Mutational analysis of a minibinder designed against L-fucose mutarotase

Target, bacterial L-fucose mutarotase: MTFTDCIHPDLLKALATAGHGSNILIADGNFPADIGVPERTEKVFLNYAPDKPRVTEVLETVSKLVNIESAVVAVRDDMNDTPIMKEFQEYLPEGVTIQKQKRWDFRASCMAPETGLLIQTGDLRLYGCILLTVGIRTE

Starting binder: QSDEERSIDRYLRYLYASVQRALARARQGEPVNAFSARFAGYSLPEFFREAREEFKQEQERERERERREDRRQHHQ

Predicted structure:
Amino acid sequence: MTFTDCIHPDLLKALATAGHGSNILIADGNFPADIGVPERTEKVFLNYAPDKPRVTEVLETVSKLVNIESAVVAVRDDMNDTPIMKEFQEYLPEGVTIQKQKRWDFRASCMAPETGLLIQTGDLRLYGCILLTVGIRTE
Amino acid sequence: QSDEERSIDRYLRYLYASVQRALARARQGEPVNAFSARFAGYSLPEFFREAREEFKQEQERERERERREDRRQHHQ
Repeated sequence: MTFTDCIHPDLLKALATAGHGSNILIADGNFPADIGVPERTEKVFLNYAPDKPRVTEVLETVSKLVNIESAVVAVRDDMNDTPIMKEFQEYLPEGVTIQKQKRWDFRASCMAPETGLLIQTGDLRLYGCILLTVGIRTE
Repeated sequence: QSDEERSIDRYLRYLYASVQRALARARQGEPVNAFSARFAGYSLPEFFREAREEFKQEQERERERERREDRRQHHQ
């Protein structure tokens, strides 16, 4: 067992290949993994039960392992903040502002070629996905 | 064309490229999901015509579900 907070073999491998400017999608349980990201996107399925794991738990672990330079979430047409956004902000680097996108803009962002990794959760919360851009590590 | 329609079309251009890659890998023996298999042999215009209508209908169903949920929360 490694000393890092992530011990999942496939997730560790996928995070090790995530370079600067690539995107990591952490998806809620209703996200359509088969058509929601490019065919070439690496997929790690953690969804072993309803509501397990939650996107926020996975984000906490990922945020310790890669530098995050930007974050995007899906929102309803009214552009109101979702309750989950307060939880997301806790795990993002200082100065990273969560950007909001309506459903189809968010789905298009997830389908862009930059999406290198999908991490599928069982989170039952609607609008629970977060799309991260990997930043530079200088140390 | 509305902002929503432009966003759906951007998604569909990416989706078409992904479907074509999946079909190319399927010709080499890789598994292919049912959605991609359905569009074997489609041109981009044929794909857009059919897929755009489906995703617009999905969006309307989702909006109706959200309106019903909002009404229920205000009528407790």

All structures and binding outcomes described here are computed, and none has been tested experimentally.

(1) The affinity conferred by F35V is predicted to trail that of the starting binder, which remains the parent sequence. F35, in binder helix 2, packs against target I35. The variant yields no reliable bound structure, but valine is plausibly too short to maintain this hydrophobic contact.

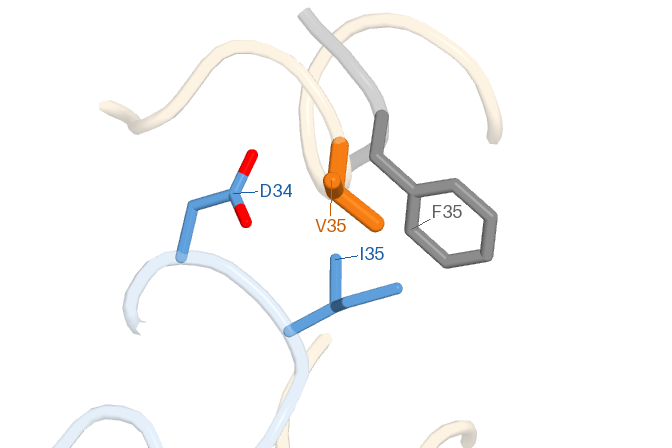
F35V near target D34 and I35, with the old side chain in gray, the new one in orange and target residues in blue. Each close-up shows one of several predicted models, with close polar atoms joined by dashes; only those that persist from model to model count as bonds in the text.

(2) With I8Y/Y11F, predicted affinity falls sharply, and the parent sequence stands. In binder helix 1, I8 rests on target W104, while Y11 lies against target W104, R107, A108 and M111 and hydrogen-bonds to R107 and the I35 backbone. The variant cannot be placed with confidence. Either the missing hydroxyl at position 11 or crowding at position 8 could be responsible.

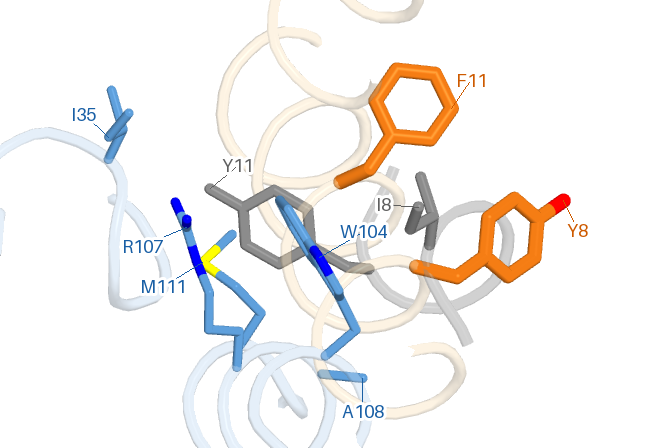
I8Y/Y11F laid onto the parent's pose, with target I35, W104, R107, A108 and M111.

(3) For Y11W/S18A, the model indicates severely impaired binding, and neither mutation is kept. The bound arrangement is again uncertain. Tryptophan is bulkier than tyrosine and lacks its hydroxyl, while alanine cannot make the hydrogen bond from binder S18 to the target E39 backbone. Both Y11 replacements point to a preference for tyrosine, although each comes with a second mutation.

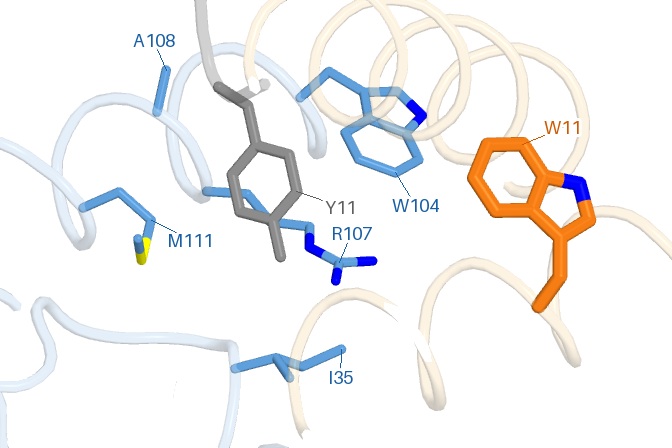
Y11W laid onto the parent's pose, with target I35, W104, R107, A108 and M111.

(4) Modelling F55A suggests better binding, and this variant becomes the parent sequence. Position 55, in binder helix 3, packs on target W104 before and after. Binder S7 loses its packing on target D105, and S18 its bond to the E39 backbone, so added contacts do not explain the gain. A smaller side chain may let W104 settle more comfortably between the binder helices.

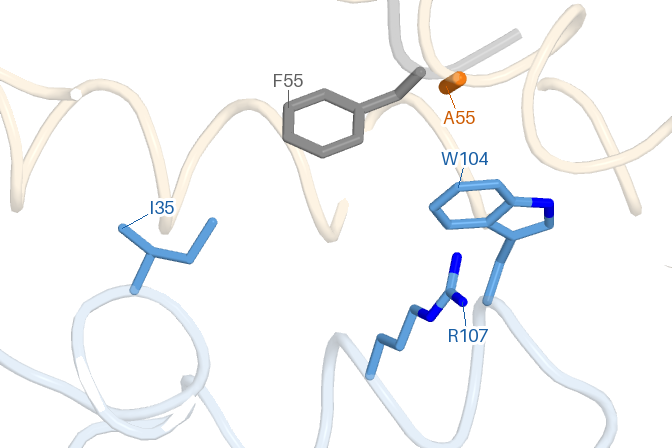
F55A with target I35, W104 and R107.

(5) What E62I/E66N produces is essentially unaltered predicted binding, so the parent sequence stays. These helix 3 positions still pack on target R103 and R76, respectively, but give up their salt bridges to them and the hydrogen bond from position 66 to target Y127. Binder E58 gains a salt bridge to target R103 and packing on W104, which may compensate.

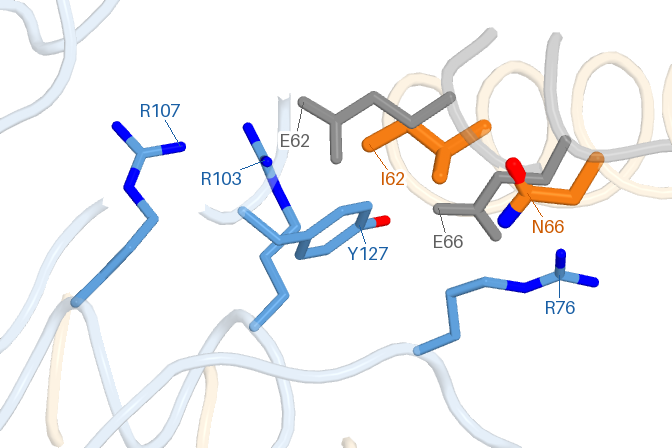
E62I/E66N with target R76, R103, R107 and Y127.

(6) The I8M/E58I variant is predicted to bind better and is carried forward. M8 packs on target W104 as I8 did, and its flexible, unbranched chain may fit the indole more closely. In helix 3, I58 gives up the salt bridge to target R107 and only grazes that residue and W104. Binder N33 gains a hydrogen bond to the target D34 backbone, and Q59 gains packing on R103. This comparison alone cannot apportion the credit.

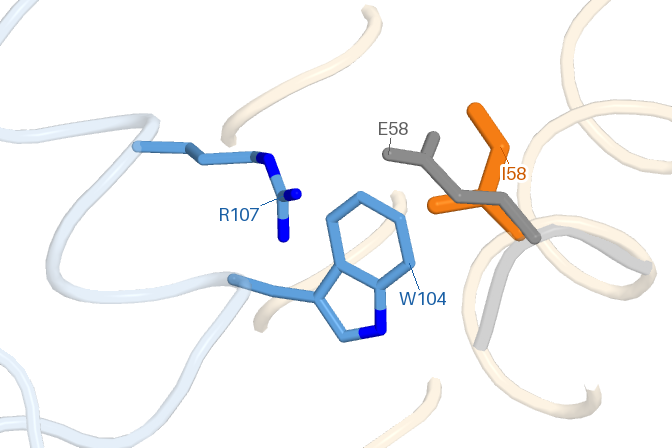
E58I with target W104 and R107.

(7) The predicted affinity conferred by E4R/Y14R falls far short of that of the parent sequence, which is retained. Both sites lie in helix 1. R4 removes a like-charge pairing with target D77 but makes little contact in return. Y14 covers target A108, M111, A112 and P113; R14 keeps the first three and hydrogen-bonds to the A108 backbone, but loses P113. Binder R10, A22 and Q59 also lose packing. A charge on this nonpolar patch may be costly, though the two mutations are not separated.

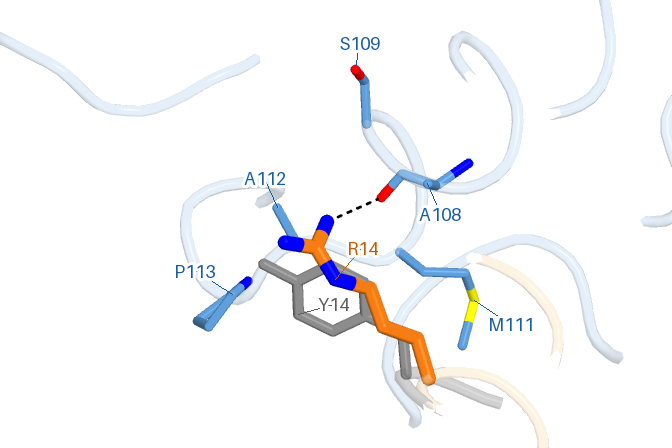
Y14R with target A108, S109, M111, A112 and P113.

(8) With S7N/E62Q, modelled affinity drops steeply, and the variant is set aside. In helix 1, N7 packs on target W104 and D105 but lacks the serine's hydrogen bond to D105. Q62 still lies against target R103 but forfeits salt bridges to R103 and R107. Binder N33 also loses its bond to the D34 backbone. Since an uncharged position 62 is tolerated in variant 5, the cause may be S7N, or the absence of E58 as a substitute acid.

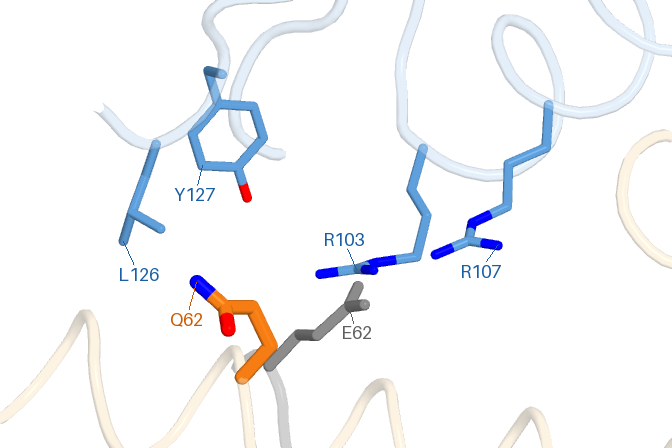
E62Q with target R103, R107, L126 and Y127.

(9) For Y14L/S18D, the model indicates improved binding, giving a new parent sequence. L14 keeps a smaller hydrophobic footprint on target A108 and M111. Where S18 only skims the target, D18 packs on P38 and M111 and hydrogen-bonds to the E39 backbone, despite the nearby E39 charge. Binder Y11 regains its bond to the target I35 backbone and L15 its packing on I35, although R25 approaches the like-charged target R40. Together the mutations appear to seat helix 1 better.

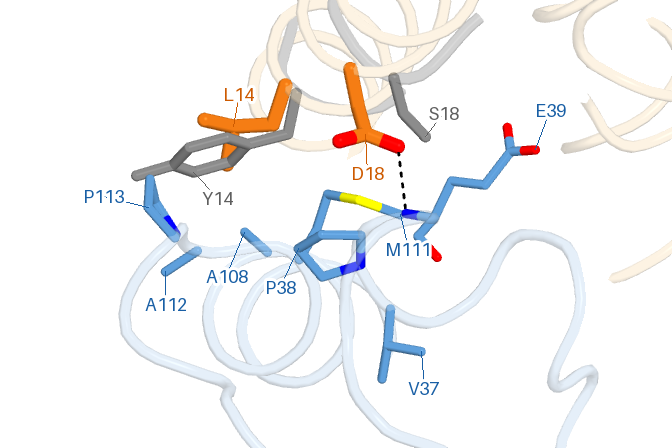
Y14L/S18D with target V37, P38, E39, A108, M111, A112 and P113.

(10) Modelling M8I/I58E, which reverses variant 6, suggests poorer binding, so M8 and I58 stay. I8 still packs on target W104, but E58 finds no lasting partner. Binder Q59 loses its packing on target R103, and E62 its salt bridge to R107. The result supports the benefit of the earlier pair without separating its members.

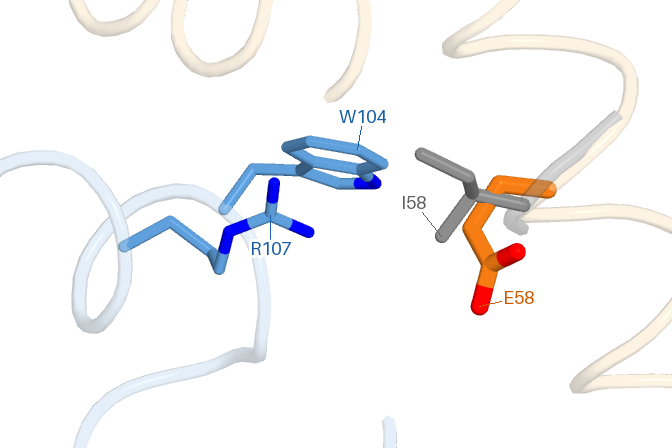
I58E with target W104 and R107.

(11) N33S/E64R produces about the same predicted binding and is not adopted. In the loop after binder helix 1, S33 keeps the main-chain hydrogen bond to target E39. It trades the asparagine's packing on E39 and bond to the D34 backbone for another hydrogen bond to E39, and binder L15 loses contact with target I35. The exchange appears roughly even. Position 64, in helix 3, makes no sustained target contact with either charge.

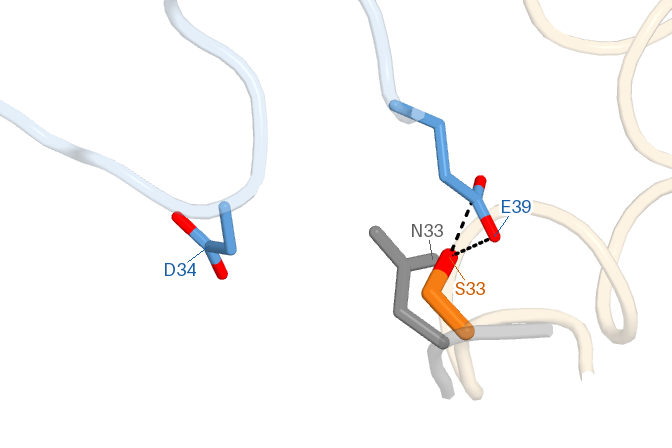
N33S with target D34 and E39.

(12) The N33S/I58E variant shows neither gain nor loss in predicted binding, leaving the parent sequence unchanged. S33 repeats its exchange of hydrogen bonds, and L15 again leaves target I35. E58 forms a salt bridge to target R107 while binder E62 loses its own, and Y11 gains a hydrogen bond to the same arginine. The two glutamates seem able to stand in for one another.

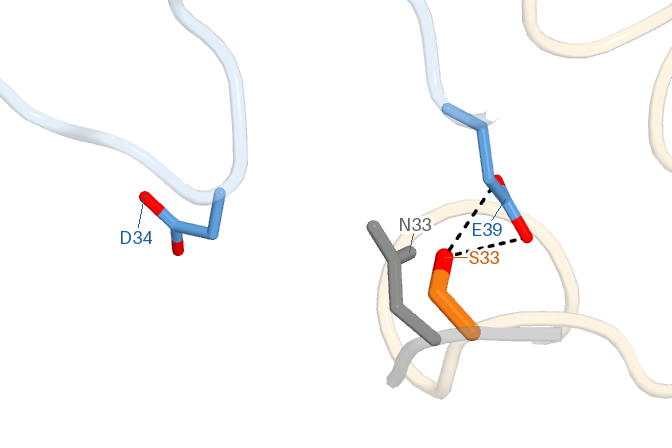
N33S in the N33S/I58E variant, with target D34 and E39.

(13) The affinity conferred by V32N/E66Q is predicted to lie well below that of the parent sequence, and both mutations are discarded. Q66 keeps packing on target R76 but loses the salt bridge to R103 and both packing and hydrogen bonding with Y127. In the binder loop, N32 loses the valine's marginal contact with target E39, and neighbouring N33 loses its hydrogen bonds to D34 and E39. New polar contacts from binder Y11 and R25 do not compensate. Because E66N is tolerated in variant 5, disturbance of the loop may matter as much as the lost charge.

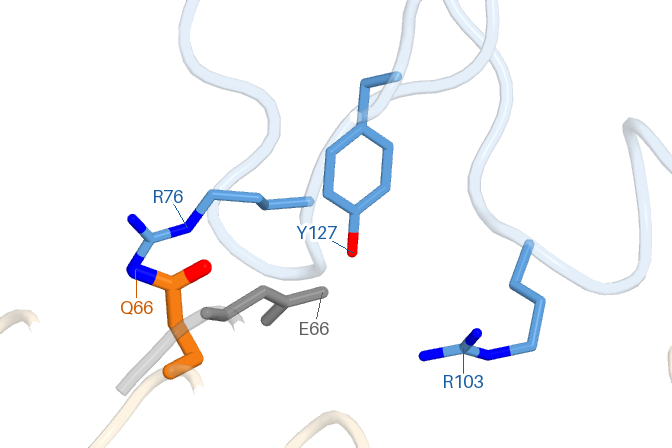
E66Q with target R76, R103 and Y127.

(14) With E4Y/P31A, predicted affinity falls, and the parent sequence is kept. Y4 removes the like-charge pairing with target D77 and packs on W104, both seemingly favourable changes. Loop position 31 only brushes target E39 before and after. Binder E62 loses its salt bridge to target R107 as Y11 gains a hydrogen bond there. The contacts do not clearly explain the decline; removing proline may loosen the loop.

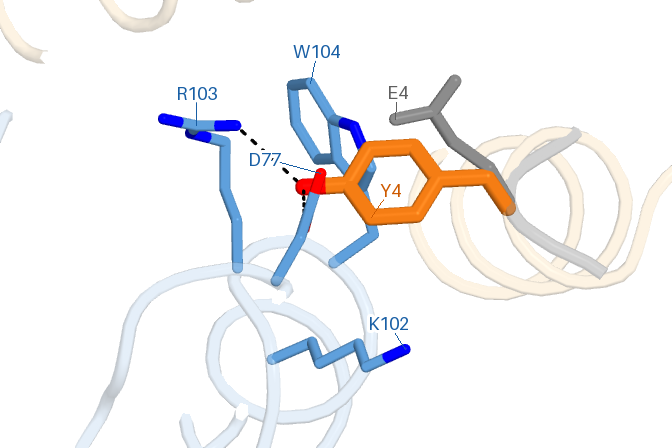
E4Y with target D77, K102, R103 and W104.

(15) For R27A, the model indicates essentially unaltered binding, and the mutation is not carried forward. This helix 1 position has no persistent target contact as either arginine or alanine, consistent with a site outside the interface.

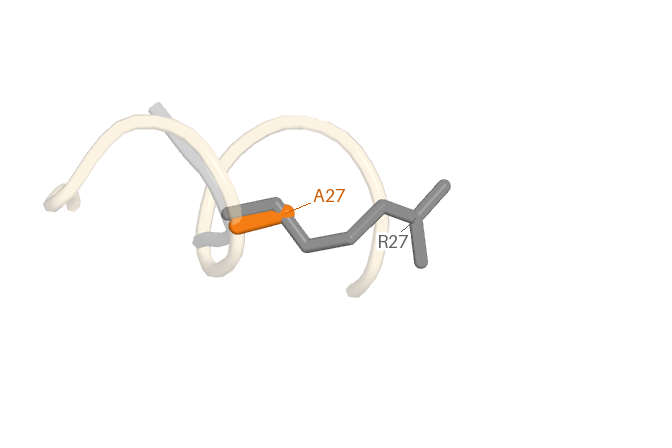
R27A, with no target residue close enough to be drawn.

(16) Modelling I58E alone suggests about the same binding, so the parent sequence stands. E58 packs on target R103, while binder E62 loses that packing and its salt bridge to R107, and Y11 gains a hydrogen bond to R107. Since this reversion is neutral by itself, the loss in variant 10 most likely comes from M8I, and the gain in variant 6 from I8M.

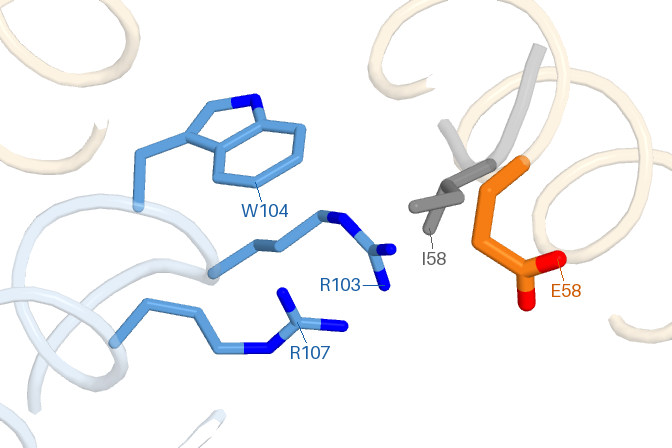
I58E with target R103, W104 and R107.

The best design is variant 9, which carries I8M/Y14L/S18D/F55A/E58I. It has a confidently modelled interface and is predicted to bind far better than the starting binder.

Final binder: QSDEERSMDRYLRLLYADVQRALARARQGEPVNAFSARFAGYSLPEFFREAREEAKQIQERERERERREDRRQHHQ

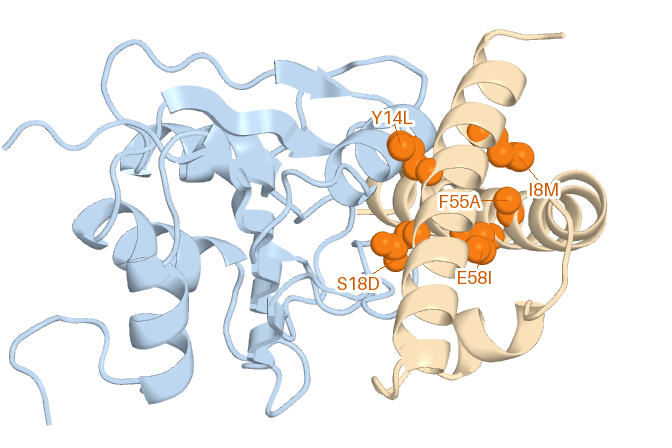
The final complex, with the target in pale blue, the binder in pale orange and side chains that differ from the start as orange spheres.

The predictions favour a binder that fits closely around target W104 and covers the nonpolar surface formed by I35, A108 and M111. Beside W104, they prefer methionine to isoleucine at binder position 8 and alanine to phenylalanine at 55. Y11 occupies the centre, combining ring packing with a hydrogen bond to the target I35 backbone, and L15 and F35 add hydrophobic contact with I35. Leucine at 14 and aspartate at 18 are favoured as a pair, the latter bonding to the target E39 backbone.

Around this core, the modelled interface uses a small hydroxyl at binder position 7 for target D105, asparagine or serine at 33 for E39, and acids at 62, 66 and 70 for the target arginines R76, R103 and R107. Individual salt bridges can be exchanged, and binder positions 27, 58 and 64 tolerate the substitutions tried. The predictions argue against shrinking F35 to valine. On the evidence of paired mutations only, they also discourage replacing Y11 or S7, placing arginine at 14, altering E4 or loop residues P31 and V32, and substituting glutamine for E62 or E66.